# Shaping a minibinder against a Geminocystaceae metal-binding protein

The target is a metal-binding protein from Geminocystaceae, or possibly one domain of it. Its binding site combines largely hydrophobic strands with neighboring loops, one bearing a tryptophan.

Target sequence: MKKEKLFICKSCQISVNQEILEGKSGGYYLHQNLIKNAENSSIEIVKSGCLWTCNQPCAVSFLASNKYTYHFVNIPPLDEKYHQALLEFGELYADSENGYILPAKVPEILQEKLLVRIPAVDTYK

Starting 90-residue binder: NNDDYSADDKIFAKEAKKLAKDYVKKKDPNAKVSDKGMAALFVDLDGDRYALAAMRYKDDDGNTVAFSLTYRKDDDGEWVQIGEHAEILN

A model of the two together, with the target as the first chain:
Amino acid sequence: MKKEKLFICKSCQISVNQEILEGKSGGYYLHQNLIKNAENSSIEIVKSGCLWTCNQPCAVSFLASNKYTYHFVNIPPLDEKYHQALLEFGELYADSENGYILPAKVPEILQEKLLVRIPAVDTYK
Amino acid sequence: NNDDYSADDKIFAKEAKKLAKDYVKKKDPNAKVSDKGMAALFVDLDGDRYALAAMRYKDDDGNTVAFSLTYRKDDDGEWVQIGEHAEILN
Repeated sequence: MKKEKLFICKSCQISVNQEILEGKSGGYYLHQNLIKNAENSSIEIVKSGCLWTCNQPCAVSFLASNKYTYHFVNIPPLDEKYHQALLEFGELYADSENGYILPAKVPEILQEKLLVRIPAVDTYK
Repeated sequence: NNDDYSADDKIFAKEAKKLAKDYVKKKDPNAKVSDKGMAALFVDLDGDRYALAAMRYKDDDGNTVAFSLTYRKDDDGEWVQIGEHAEILN
């Protein structure tokens, strides 16, 4: 059973200039669009509270207890290219033992969206 | 509203970002740091709660540095810094 998770900031705006669309947040749409296409995904897609980068909507984090954490920002929640790129990265992340992904392997459109990469917390035991 | 976070978590998220910014400025007074390049994240692992404060900044040589501080909540409920990480992104 895979324990890798993609956390979607549920309260993130559609964009810096648009808070909602048809009464729903950017995080709502991003989550809905991801789970719609995730029937065979190796990662669990989870709604999360604020990830404290709300000024760069939408924000998402790939996280697993013994793996690097990847925090991406400025994800357009209604753009299918990003939905597919996130799911593709998720498969790479799930397959990686320590969560490290070579920069060149990160889907191209996500490379500039990566805010930070953080070592697994068990690194400091 | 963040249903997943306690009041303590929310307070620490703000403090952790400030601590990370101050830490970078102390090490590199000329670092270019902005709130847009900062994040705070929480992790539960094996019964312990951790907080990660992370940021990007430009160093004196123009390198983009990804920096993070890692904290663990001790038995008294205090956040204790247990680690730091920096890497150059290009």

All structures and outcomes here are computed, and none is confirmed by experiment. Each candidate adds mutations to the template, the best binder so far.

## V to D at position 43, E to A at position 87

Binder V43 rests against target L63, and binder E87 forms a salt bridge with target R117. How would these mutations change the interaction?

They are predicted to weaken it greatly, leaving no reliable binding pose. Burying a charge and losing the bridge are both plausible causes.

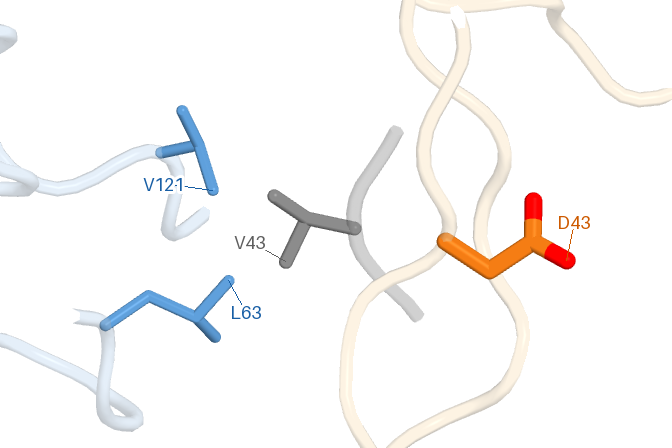
V to D at position 43 near target L63 and V121, with the old side chain gray, the new one orange and target residues blue. Here and below, any dashes link polar atoms that lie close in one sampled model; only those that persist from model to model count as bonds in the text.

## D to E at position 4, A to M at position 54

Binder D4 hydrogen-bonds to target G49's backbone, while binder A54 meets target V116 and I118. What affinity change is expected?

None to speak of, so the template stays. Binder E4 grazes target K10, and the methionine additionally reaches target H71, suggesting room for a flexible side chain.

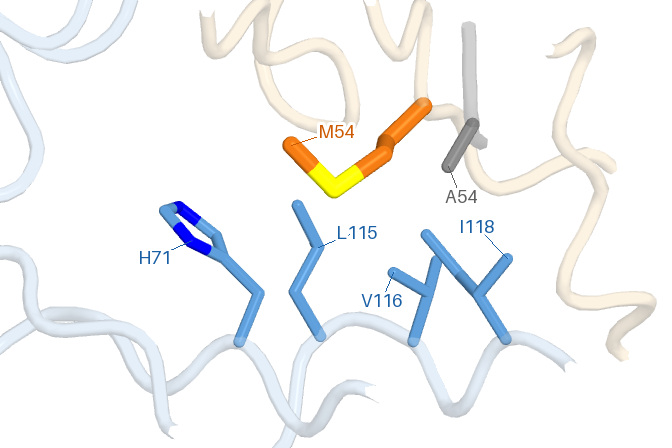
A to M at position 54, with target H71, L115, V116 and I118.

## K to M at position 17, E to K at position 84

Binder K17 hydrogen-bonds to target W52's backbone, and binder E84's backbone bonds to target Y124. Do these mutations help or hurt?

Neither, in the prediction, and they are dropped. Both bonds disappear, so they seem dispensable.

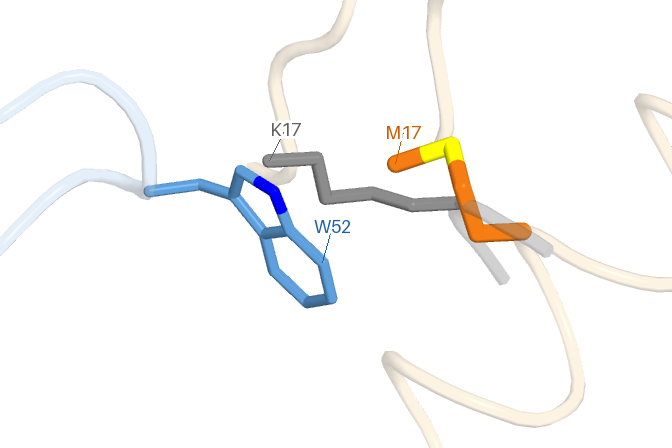
K to M at position 17, with target W52.

## N to Y at position 2, L to N at position 52

Binder N2 bonds to target C50's backbone, and binder L52 contacts target I118. Is a colleague justified in expecting poorer binding?

No, predicted binding is comparable, and the template stands. The tyrosine meets target F7, perhaps offsetting the lost bond, while the new asparagine still reaches target I118.

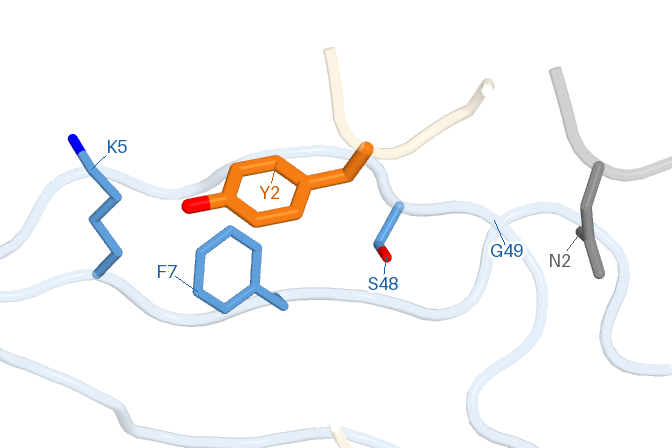
N to Y at position 2 near target F7 and S48, with the old binder overlaid on the new pose.

## E to K at position 84

Binder E84 bonds through its backbone to target Y124. How does this charge reversal alone compare with the template?

It probably matches it and is not kept. The lysine only brushes target Y124, again suggesting that this contact matters little.

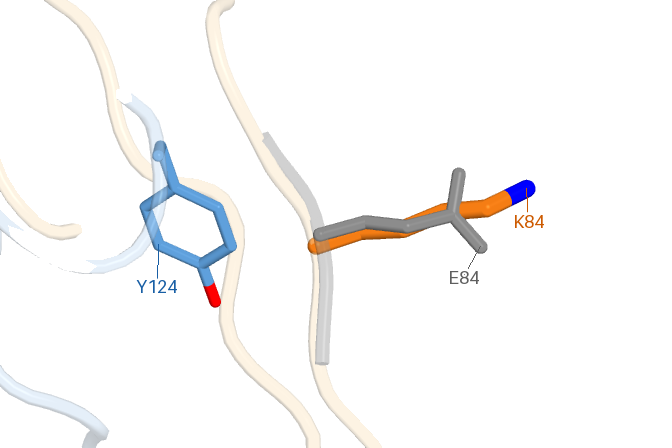
E to K at position 84, with target Y124.

## D to R at position 3, A to V at position 54

Binder D3 has no stable partner, while binder A54 lies against target V116 and I118. Any binding penalty?

Yes, a penalty is predicted, and both are discarded. The arginine finds no steady partner and the valine keeps the alanine's contacts, but the pose shifts. Since methionine is tolerated, valine's branching is a likelier problem than its size, though the arginine could also be responsible.

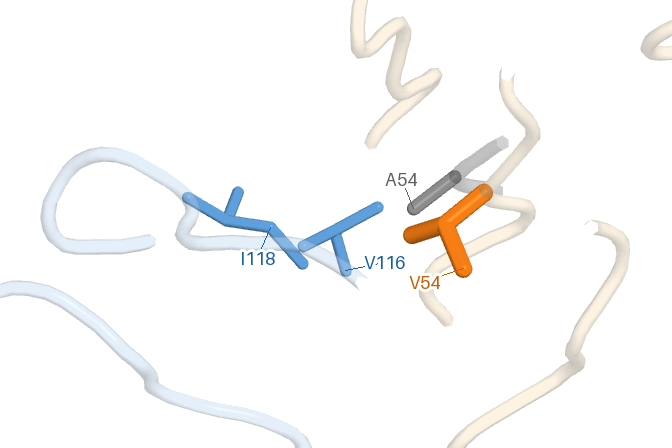
A to V at position 54, with target V116 and I118.

## V to A at position 43, A to T at position 66

In the binder, first-strand V43 touches target L63, while third-strand A66 has no lasting contact. How would these mutations alter the interaction?

They are predicted to strengthen it greatly, making this the template. Binder A43 retains target L63, binder T66 bonds to target R117's backbone, and binder A40 gains a backbone bond with target L51. A smaller residue may let the first strand settle, but neither mutation is tested alone.

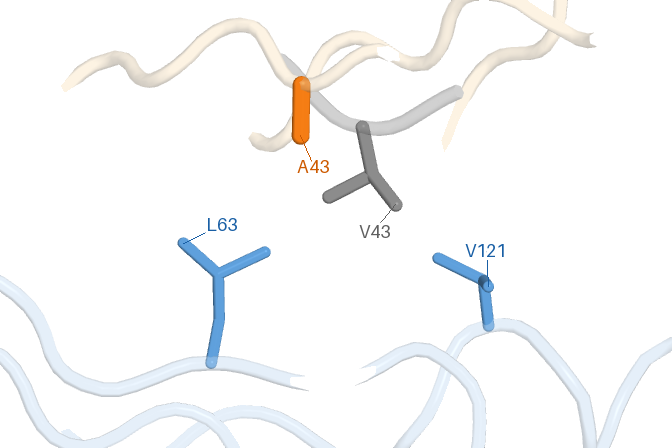
V to A at position 43, with target L63 and V121.

## Y to K at position 5, K to S at position 17

Binder Y5 lies across target G49, C50 and W52, bonding to C50's backbone. Binder K17 bonds to target W52's backbone. What is the expected affinity change?

A decrease, so the template holds. The lysine only skims that loop, and the serine has no steady contact. Given the earlier tolerance at position 17, losing the tyrosine's contacts is the likelier cause.

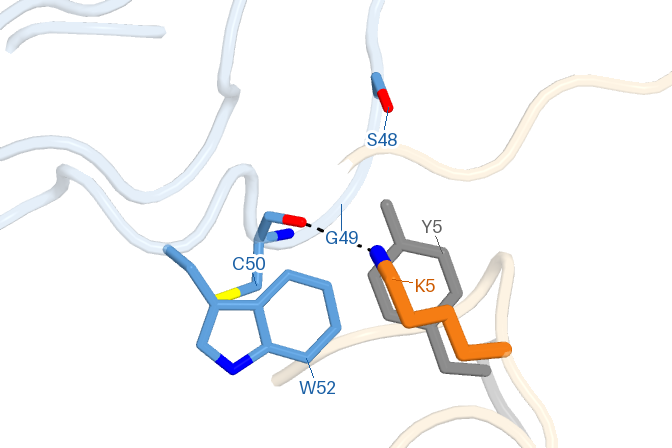
Y to K at position 5, with target S48, G49, C50 and W52.

## D to N at position 3, M to F at position 38

Binder D3 lacks a steady partner, and binder M38 only grazes target W52 and its surroundings. Does this pair help or hurt?

It helps predicted binding, and both carry forward. Binder N3 touches target F7, bonds to target S48 and pairs backbones with target K47 and G49. Binder F38 rests on target W52. Either the anchored terminus or the aromatic packing could explain the gain.

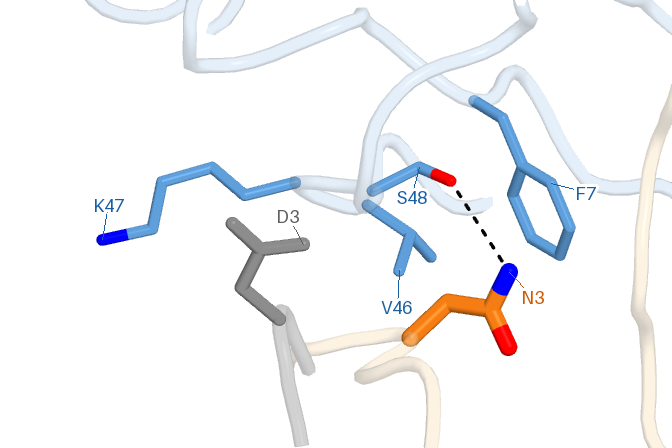
D to N at position 3 near target F7, K47 and S48, with the old binder overlaid on the new pose.

## A to Y at position 13, L to I at position 52

The binder's helical A13 meets target W52, and its L52 meets target T69 and I118. A colleague expects weaker binding; does the prediction agree?

Yes, by a wide margin, so neither stays. The tyrosine still contacts target W52, the isoleucine loses target T69, and backbone bonds to target K47 vanish. Since position 52 earlier tolerates asparagine, crowding by tyrosine is plausible, though unproven.

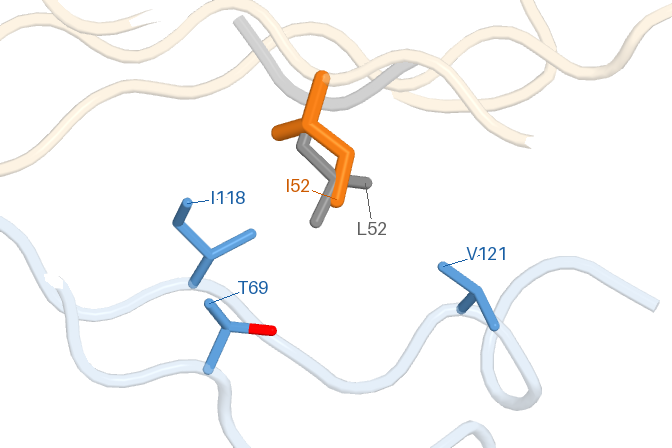
L to I at position 52, with target T69, I118 and V121.

## K to P at position 36, A to K at position 40

Binder K36's backbone bonds to target Q56. Binder A40 pairs backbones with target L51 and touches target W52. How does this candidate compare with the template?

It probably falls far short and is rejected. Both bonds go, and binder F38 loses target W52. Lysine may be too bulky here, while proline restricts the backbone and cannot donate a hydrogen bond.

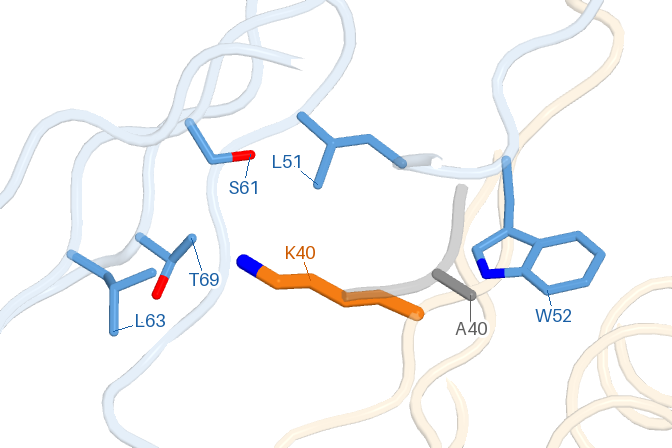
A to K at position 40, with target L51, W52 and L63.

## H to T at position 85

Binder H85, on the fourth strand, sits against target P119. Any binding penalty?

None; the prediction shows a bonus, and this becomes the template. Threonine keeps that contact, binder Y5 and F42 regain target W52, and binder E87 bonds to target Y68. Threonine's preference for strands may help seat the sheet.

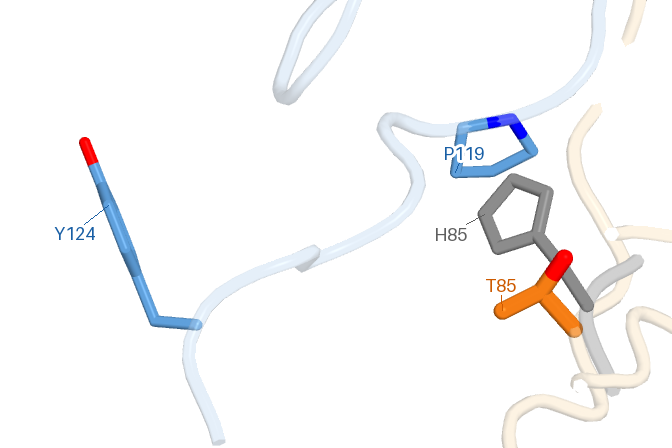
H to T at position 85, with target P119 and Y124.

## L to I at position 45

Binder L45 nestles among target L63, V121 and T123. How would this mutation change the interaction?

It likely wouldn't, so leucine stays. Isoleucine contacts target L63, S65 and V121, apparently providing similar hydrophobic cover.

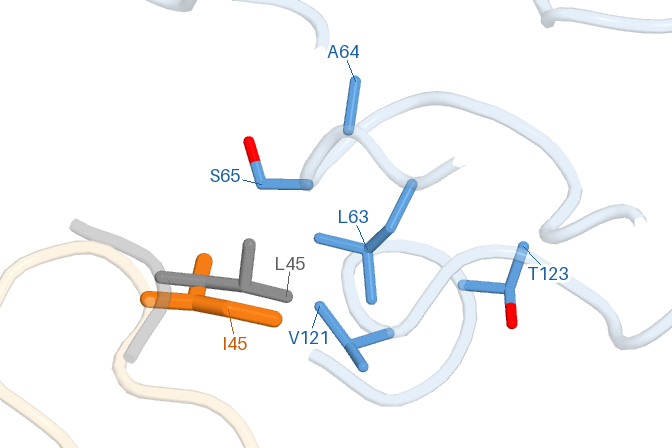
L to I at position 45, with target L63, S65, V121 and T123.

## E to Y at position 87, L to F at position 89

Binder E87 bonds to target Y68, and binder L89 touches target L114, V116 and R117. What is expected of affinity?

A decrease, so both are dropped. The tyrosine contacts target R117 and bonds to its backbone, but the phenylalanine keeps only target L114, and binder I88 loses its bond to target R117. The rings may fit poorly here.

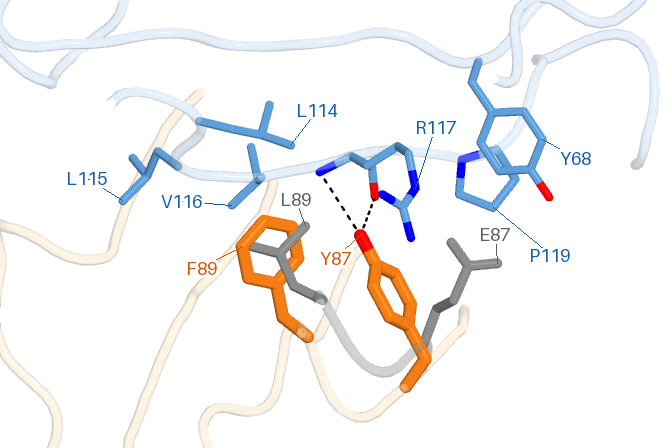
E to Y at position 87 and L to F at position 89, with target Y68, L114, V116 and R117.

## S to E at position 68, N to D at position 90

Binder S68 lightly brushes target R117, I118 and P119, as binder N90 does target P103. Do these acids help or hurt?

They hurt predicted binding badly and are discarded. The aspartate stays peripheral, the glutamate presses against target I118 and P119, and binder residues 87 to 89 lose contacts. Placing charge against a nonpolar patch may be the cost.

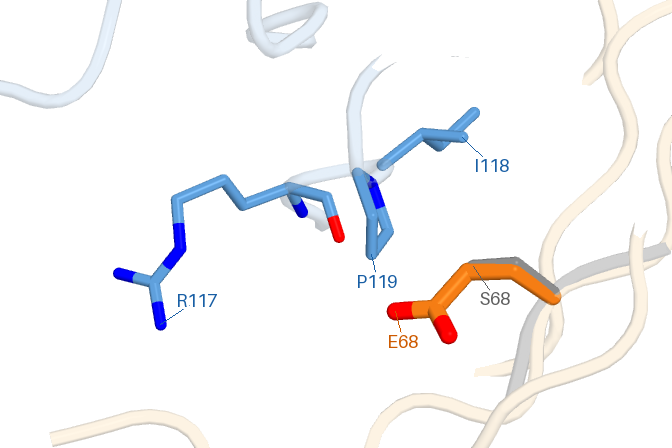
S to E at position 68, with target R117, I118 and P119.

## Y to R at position 5

Binder Y5 covers target G49, C50 and W52 and bonds to C50's backbone. Is a colleague's suspicion of poorer binding borne out?

No, modelled binding is comparable, and tyrosine stays. Arginine preserves those contacts and adds bonds to target S48 and G49, perhaps balancing losses at target K47 and F7. Positive charge itself seems acceptable here.

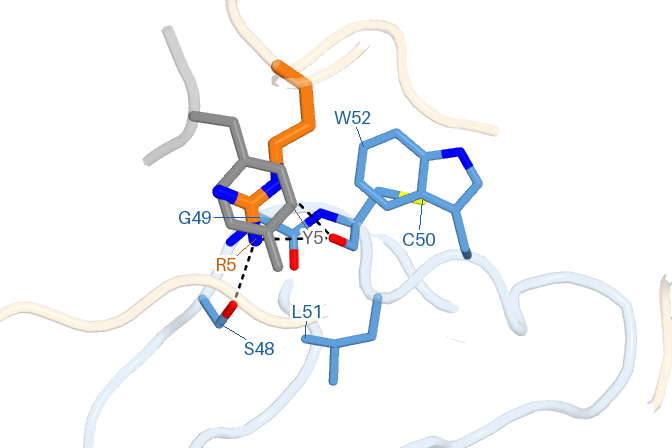
Y to R at position 5 near target S48, G49, C50 and W52, with the old binder overlaid on the new pose.

## The resulting design

The best design, predicted to bind far better than the start, carries D to N at position 3, M to F at 38, V to A at 43, A to T at 66 and H to T at 85.

Final sequence: NNNDYSADDKIFAKEAKKLAKDYVKKKDPNAKVSDKGFAALFADLDGDRYALAAMRYKDDDGNTVTFSLTYRKDDDGEWVQIGETAEILN

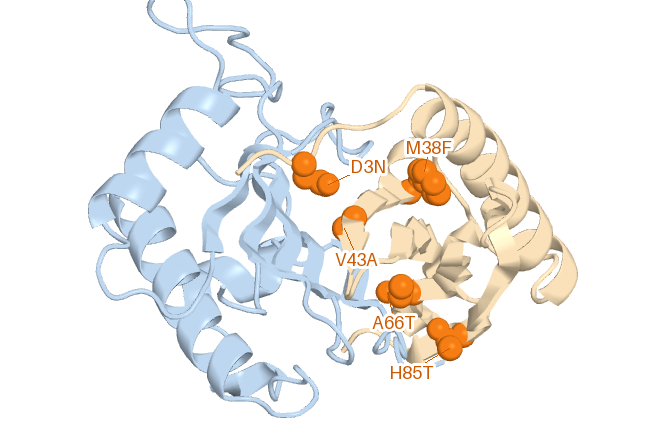
The final complex, with the target pale blue, the binder pale orange and mutated side chains as orange spheres.

## What this target wants

The predictions favor backbone pairing along target K47 to L51, supplied by binder N1, N3 and A40. Around target W52, they favor binder aromatics at 5, 38 and 42 beside alanines at 13 and 40, with arginine also acceptable at 5.

Binder L41, L45, L52, A54 and L89 cover the hydrophobic surface that includes target L63, V116 and I118. Threonine is favored at binder position 85, as are the pairs A43 with T66 and N3 with F38.

The predictions caution against acids at binder positions 43 and 68, bulk at 13 and 40, lysine at 5, valine at 54 and aromatics at 87 and 89. Each warning comes from paired mutations, so individual blame remains an inference.